User: The target is a peptidase M15B domain-containing protein from an unclassified Bacteriovorax.

Target sequence: MTLNELTGRTTDHLIFEENTNRYFHKDIYQDYLRLKSEALQQGIELYVLSSFRSFENQLTIWNKKARGERTLLDDDGNALRYADMSPNEVLFSILRWSALPGASRHHWGTDIDFVDKKTWPEGYDVQLIPSEFNEGGHFSKFRNWFDHSIDNNNGFGFFRPYQRDLQGVAPEMWHLSHKDISAKLLSAYSMDLFRAHLQALDPSQIELHSEIVNNQEEIYNRFVINIS

Starting minibinder: SLNLTPAELSAAQNFAEFLEENGAGALKQDEAYKRLKEQLADDPASAKRVSKLSYLFVGFSGDDPDGSGAVKLLKETLRRQ

Structure prediction before any mutation:
């Protein structure tokens, strides 16, 4: 796969599902359909909140957080005071919860944020936060079903890249990834490719550019390749 | 340049304006796509093209669950057309 495909700058690697208006990596699409069918047999209607995310979309999210236009979170998910933070503190608080533009697994189209449409309350705005998937949360049945499926059915070829807290991206119980295809793409996402991506970034278009470059090895090792 | 026809540009603009007015949560995005497809019902290829374009800017994320930043980017991109 090319740098543009790995960094979400093209859709050449994807198929567009017209009835949901979502993109998926072309080689995972049949396994995704199978996963949905398996869930439905257990009364779970998987709804795709997010699949492929473009470089431009991730960049917008990044810049909004980096400017303090979204609340930043500490390791426990509690609000931080932007005015009290150094640029490096801002950088790492964002990376705890959000991918660097060009380094998101969502750029590959192998990674999907799911909820259960059957347990989604009328008029409720999903936030994709841990409490929604913990015991008593709206999507606890989905989480428990997939936990069981990992142990008993190899997750139907899917897994959680952020299953455990490894001091990188915080755990995300909603985020499933295609095991075999995403592993090939992660292999292709070398440190050399990451450096090429950073060199191609326009410093005027991305907030915290200096901090990103100065911390590039830590970012790569902790937040790009650091999965469960 | 996106090379949109006037009808496609109008549909993309209406998509973005609907989300700005109503919020860009995932269910509102589904409604916006429905409206876009109704507006372009006589030209399914254009409806598909504009839907694909709109998704590139306005994908849902837990990091921006109301989608306001992404809607702003789409509107700015369309204005330059």

Advisor: All structures and binding outcomes here are computed predictions, not measurements.

User: Assume the first trial introduces Ala45Glu, Tyr55Leu and Gly67Asn into the binder. Is binding predicted to drop?

Advisor: No, it's predicted to rise, and this becomes the parent, the design that new replacements build on. In helix 3, Leu55 still lies against the target's Arg22 and Tyr23, but gives up tyrosine's contact with target Phe52 and hydrogen bond to target Ser51. Binder Phe60 gains a backbone hydrogen bond to target Arg53. Positions 45 and 67 make no lasting contact, so the gain has no clear source.

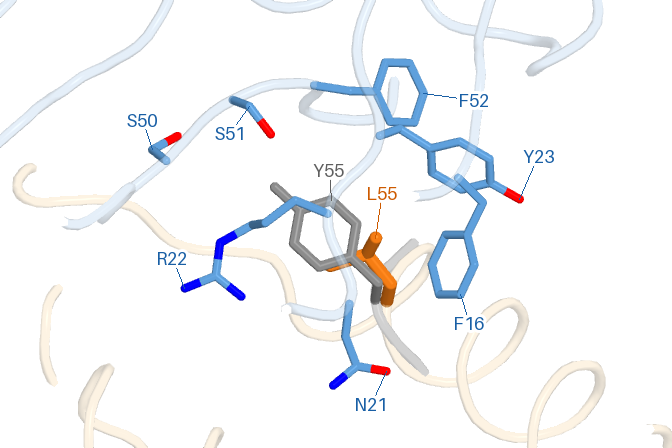
Tyr55Leu near target Arg22, Tyr23 and Phe52, with the old side chain gray, the new one orange and target residues blue. The close-ups each come from a single predicted structure, whose polar contacts are dashed; the description keeps to bonds found in a majority of the models.

User: Are Tyr33Arg, Lys52Glu and Phe60His tolerated without loss of affinity?

Advisor: No, predicted affinity falls. Arg33 keeps touching target Asn21, while Glu52 and the loop's His60 add hydrogen bonds to target Tyr23 and Arg22, respectively. However, binder Asp63 trades its salt bridge with target Lys65 for one with Arg53. Extra polar contacts may not repay the cost of shedding water.

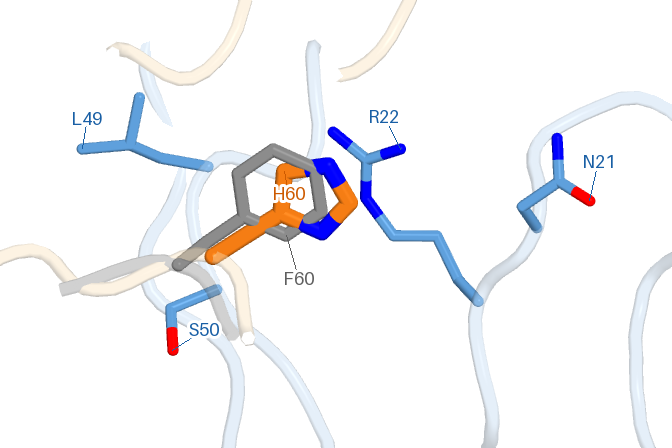
Phe60His beside target Arg22, Leu49 and Ser50.

User: Before I order Tyr33Thr with Gly62Thr, do they hurt binding?

Advisor: Yes, predicted binding suffers badly. Thr33 hydrogen-bonds to target Asn21, but binder Lys37 stops doing so. Thr62 settles against target Leu128, which glycine only grazed, while binder Phe60 loses its bond to target Arg53. A branched residue may restrict this loop, though either replacement could be responsible.

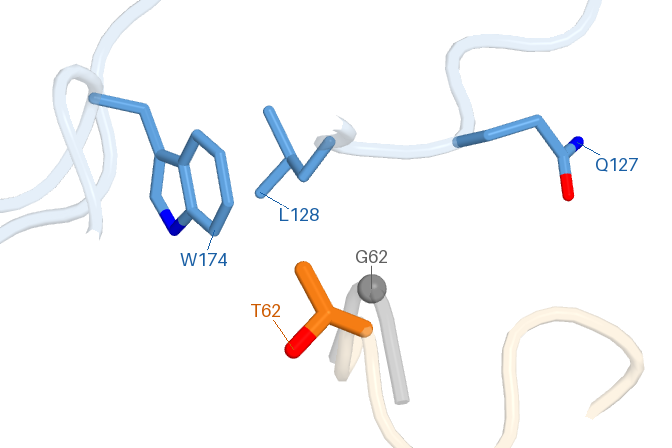
Gly62Thr beside target Gln127 and Leu128.

User: Do Ala26Phe, Leu27Val and Asp66Gln make the association less stable?

Advisor: Yes, much less stable in the model. In helix 2, bulky Phe26 contacts target Leu49 instead of Tyr47, and the shorter Val27 reaches target Trp120 but no longer Tyr47. Neutral Gln66 forfeits the loop aspartate's salt bridges to target Lys64 and Arg70. Both nonpolar packing and charge pairing suffer.

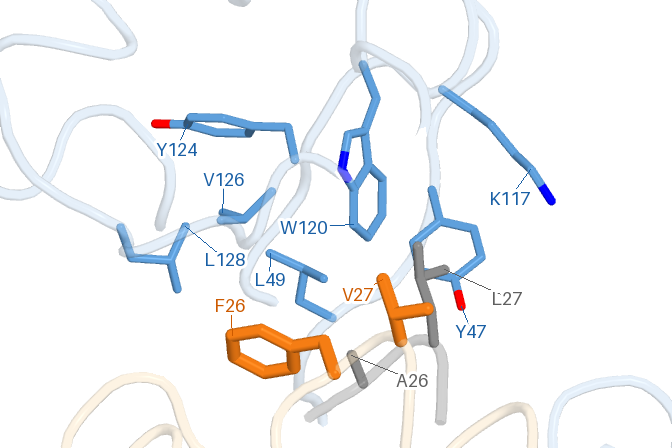
Ala26Phe and Leu27Val near target Tyr47, Leu49 and Trp120.

User: Is the Tyr33Leu, Lys52Phe, Phe60Met variant a stronger binder than the parent?

Advisor: No, it's predicted to be far weaker. In the parent, these positions touch the target's Asn21, its Phe16 and Tyr23, and its Leu49, respectively. The variant can't be placed reliably on the target, so contacts offer no explanation.

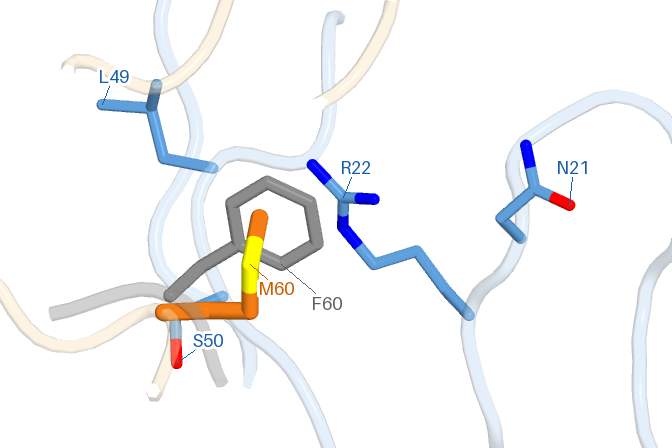
Phe60Met with target Arg22, Leu49 and Ser50.

User: Suppose Leu27Ala, Lys37Leu and Ser68Leu go in. Is binding predicted to drop?

Advisor: Yes, sharply. Alanine appears too short to reach target Tyr47 and Trp120. Leucine's side chain can't make hydrogen bonds, so position 37 releases target Glu18 and Asn21, and position 68, in helix 4, releases target Lys64. Nothing takes their place.

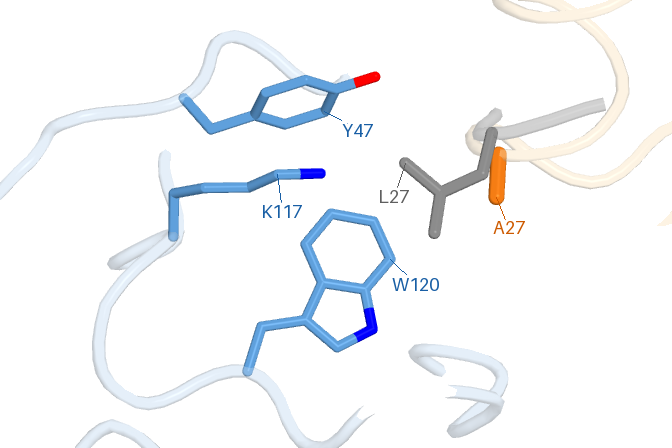
Leu27Ala facing target Tyr47 and Trp120.

User: Are Leu27Met and Ser54Val tolerated without loss of affinity?

Advisor: Yes, predicted affinity even improves, making this the parent. Met27 keeps leucine's contact with target Trp120 but not Tyr47, and binder position 54 has no persistent contact before or after. Flexible methionine may suit the tryptophan ring, but the contacts don't account for the gain.

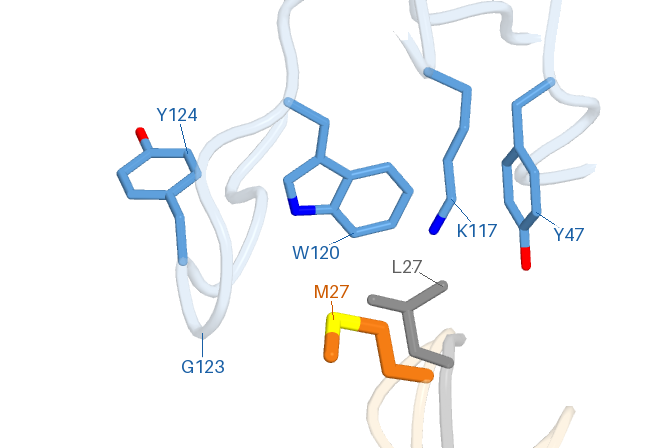
Leu27Met near target Tyr47, Lys117 and Trp120.

User: Before Tyr33Phe, Lys37Glu and Phe60Tyr go on the order sheet, do they hurt binding?

Advisor: Yes, binding is expected to suffer. Phe33 stays against target Asn21. Tyr60 keeps target Leu49 and Leu128 and adds a hydrogen bond to the backbone of target Val126. Glu37 still bonds to target Asn21 but loses the backbone of target Glu18. Putting an acid near that glutamate is a plausible cost.

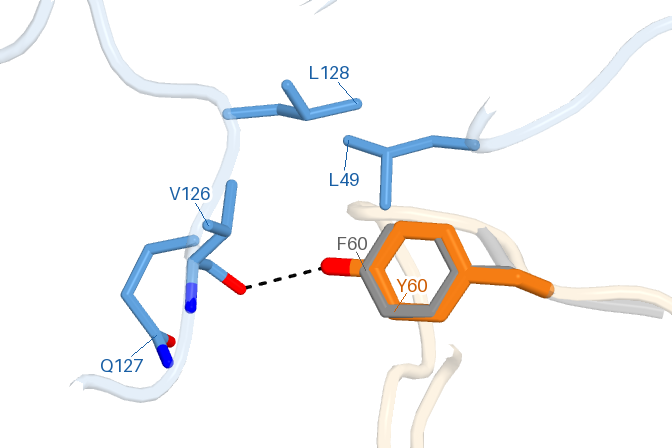
Phe60Tyr among target Leu49, Val126 and Leu128.

User: Do Lys48Tyr, Phe57Leu and Gly59Asp destabilize the association?

Advisor: Yes, the modelled association is far less stable. Tyr48 still rests on target Phe16 and Glu18 but can't form lysine's salt bridge with the latter. Binder positions 57 and 59 lose their backbone hydrogen bonds to target Asn57, perhaps because aspartate fits poorly where glycine sat.

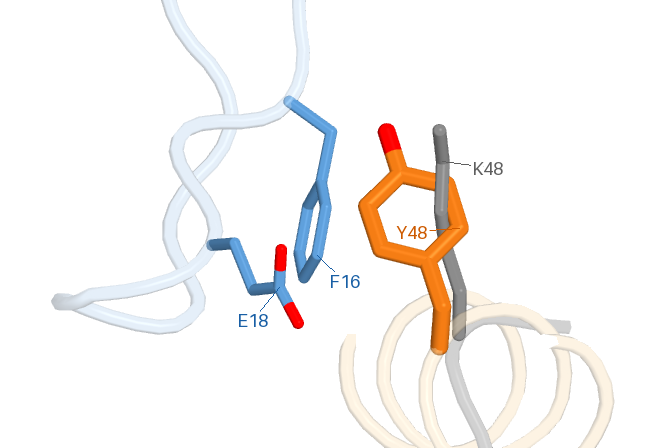
Lys48Tyr beside target Phe16 and Glu18.

User: Is the Lys52Arg, Leu73Arg variant stronger than the parent?

Advisor: No, it's predicted to be weaker. Arg52 retains target Phe16 and Tyr23 and hydrogen-bonds to the tyrosine. In helix 4, Arg73 swaps leucine's packing against target Glu56 for a salt bridge, and bonds to target Thr60. Binder Gly59, however, loses its bond to target Asn57. Exposed polar contacts compete with water and may add little.

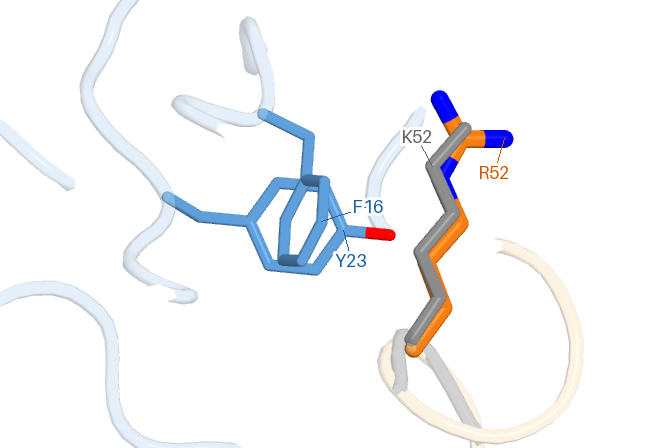
Lys52Arg beside target Phe16 and Tyr23.

User: Assume Tyr33Phe, Leu55Arg and Leu56Phe are introduced. Is binding predicted to drop?

Advisor: No, it's predicted to rise, and this is the new parent. Leu56 offered only a backbone hydrogen bond to target Ser54; Phe56 keeps it and nestles against the target's Arg9, Thr11, Phe52, Ser54 and Glu56. Arg55 adds target Phe16 to its Tyr23 contact and bonds to the backbone of target Asn21, despite the like charge of target Arg22 nearby. Phe33 stays on Asn21. The wider packing from helix 3 probably helps, though no replacement is tested alone.

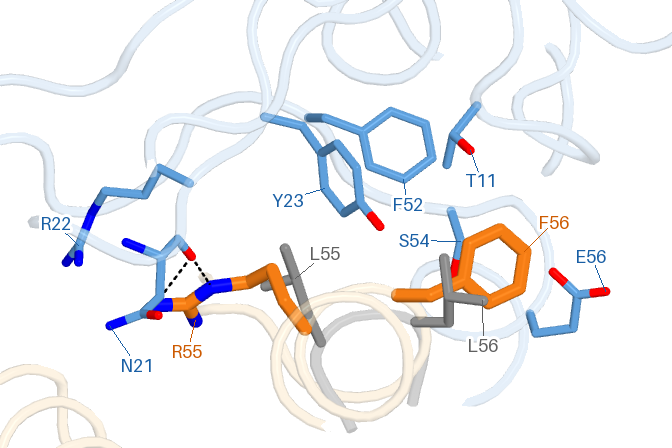
Leu56Phe and Leu55Arg near target Thr11, Asn21, Tyr23 and Phe52.

User: Are Arg55Leu, Phe56Leu and Asp66Glu tolerated without loss of affinity?

Advisor: No, predicted affinity falls steeply. Leu55 holds only target Tyr23, and Leu56 only the backbone bond to target Ser54. Glu66 keeps its charge yet loses the salt bridges to target Lys64 and Arg70, perhaps because of its extra length. The result fits a role for Arg55 and Phe56, but position 66 may contribute.

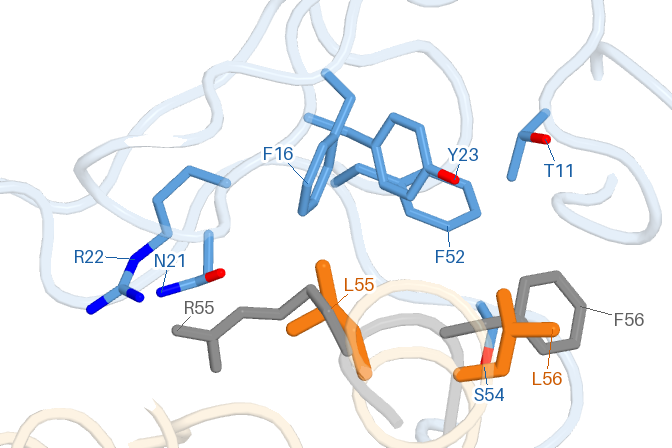
Phe56Leu and Arg55Leu near target Thr11, Tyr23, Phe52 and Ser54.

User: Before I order Arg55Ala, Phe56Asp and Leu73Ser, do they hurt binding?

Advisor: Yes, severely, according to the prediction. Ala55 merely brushes target Phe16 and Asn21, Asp56 hardly meets target Phe52 and Ser54, and Ser73 gives up leucine's packing on target Glu56 and Thr60. These smaller side chains probably leave too much surface uncovered.

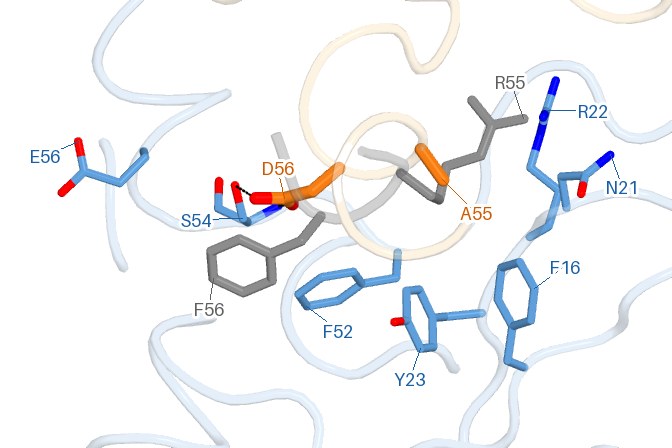
Phe56Asp and Arg55Ala near target Phe16, Asn21, Phe52 and Ser54.

User: Do Gly59Ser, Phe60Trp and Asp66Asn make the association less stable?

Advisor: No, predicted stability is about the same, and the parent stays. Ser59 keeps the bond to target Asn57 and adds one to the backbone of target Phe52. Trp60 covers target Leu49 and Leu128, as phenylalanine does. Asn66 loses the salt bridges to target Lys64 and Arg70, so they are either dispensable or compensated for.

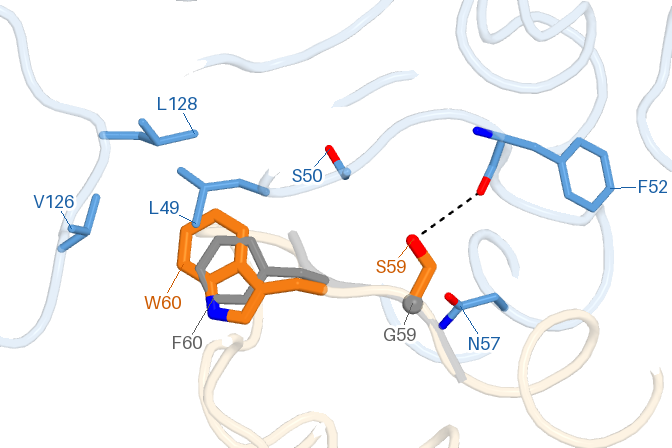
Phe60Trp and Gly59Ser near target Leu49, Phe52, Asn57 and Leu128.

User: Is the Phe57Glu, Asp63Tyr variant a stronger binder than the parent?

Advisor: No, it's computed to be weaker. Glu57 regains a backbone bond to target Asn57, but Tyr63 loses aspartate's salt bridge with target Lys65 and hydrogen bond to target Ser98. Binder Phe60 also slips off target Leu128. A small acid seems better suited to this positively charged patch.

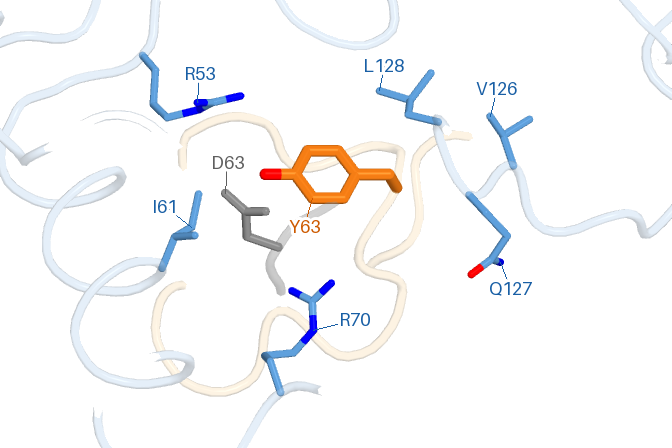
Asp63Tyr near target Arg53, Ile61 and Arg70, with the old binder overlaid on the new pose.

User: Suppose Ser51Asn and Phe60Tyr go in. Is binding predicted to drop?

Advisor: No, it's predicted to stay about level, so neither is kept. Asn51 stays on target Phe16 and adds a hydrogen bond to target Asn21, while binder Lys37 loses its bonds to target Glu18 and Asn21. Tyr60 bonds to the backbone of target Val126 but leaves Leu128. Gains and losses appear to cancel.

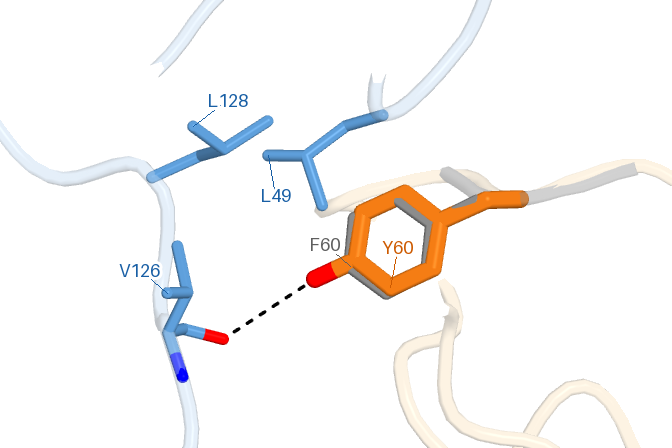
Phe60Tyr with target Leu49, Val126 and Leu128.

User: Which design comes out best overall?

Advisor: The current parent, which has a confidently modelled interface and is predicted to bind far better than the start. It carries Leu27Met, Tyr33Phe, Ala45Glu, Ser54Val, Tyr55Arg, Leu56Phe and Gly67Asn.

Final sequence: SLNLTPAELSAAQNFAEFLEENGAGAMKQDEAFKRLKEQLADDPESAKRVSKLVRFFVGFSGDDPDNSGAVKLLKETLRRQ

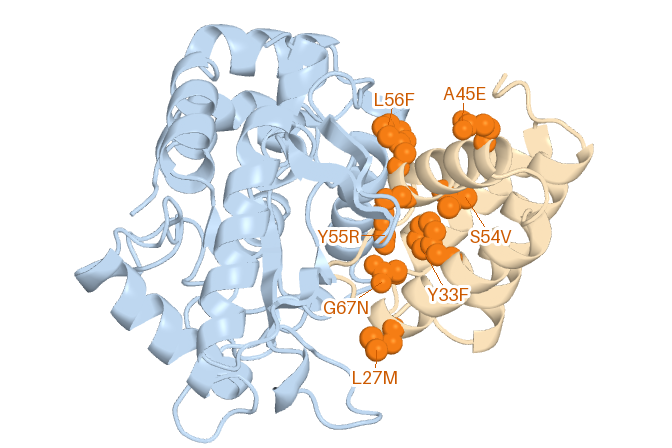
The final complex, with the target pale blue, the binder pale orange and side chains that differ from the start as orange spheres.

User: What does this target want from a binder?

Advisor: Every trial combines replacements, so these preferences are inferences. In helix 3, the predictions favor Phe56 against the target's Thr11 and Phe52, Arg55 and Lys52 across its Phe16 and Tyr23, and Lys48 paired with its Glu18.

In helix 2, they favor a small residue at 26 and a long nonpolar one at 27, facing target Tyr47 and Trp120. An aromatic ring at 33 and lysine at 37 suit the area around target Asn21.

In the loop, they favor glycine or serine at 59, glycine at 62, and phenylalanine at 60 over target Leu49, with tyrosine or tryptophan as plausible alternatives. Aspartates at 63, 64 and 66 complement the target's Lys64, Lys65 and Arg70, though the charge at 66 may be optional. In helix 4, they favor Leu73 against target Glu56 and Thr60.

They argue against shrinking binder positions 27, 55 and 56, adding bulk at 26, 62 or 63, and placing acids at 37 or 59. New hydrogen bonds and salt bridges repeatedly fail to raise predicted affinity when existing contacts are lost along the way.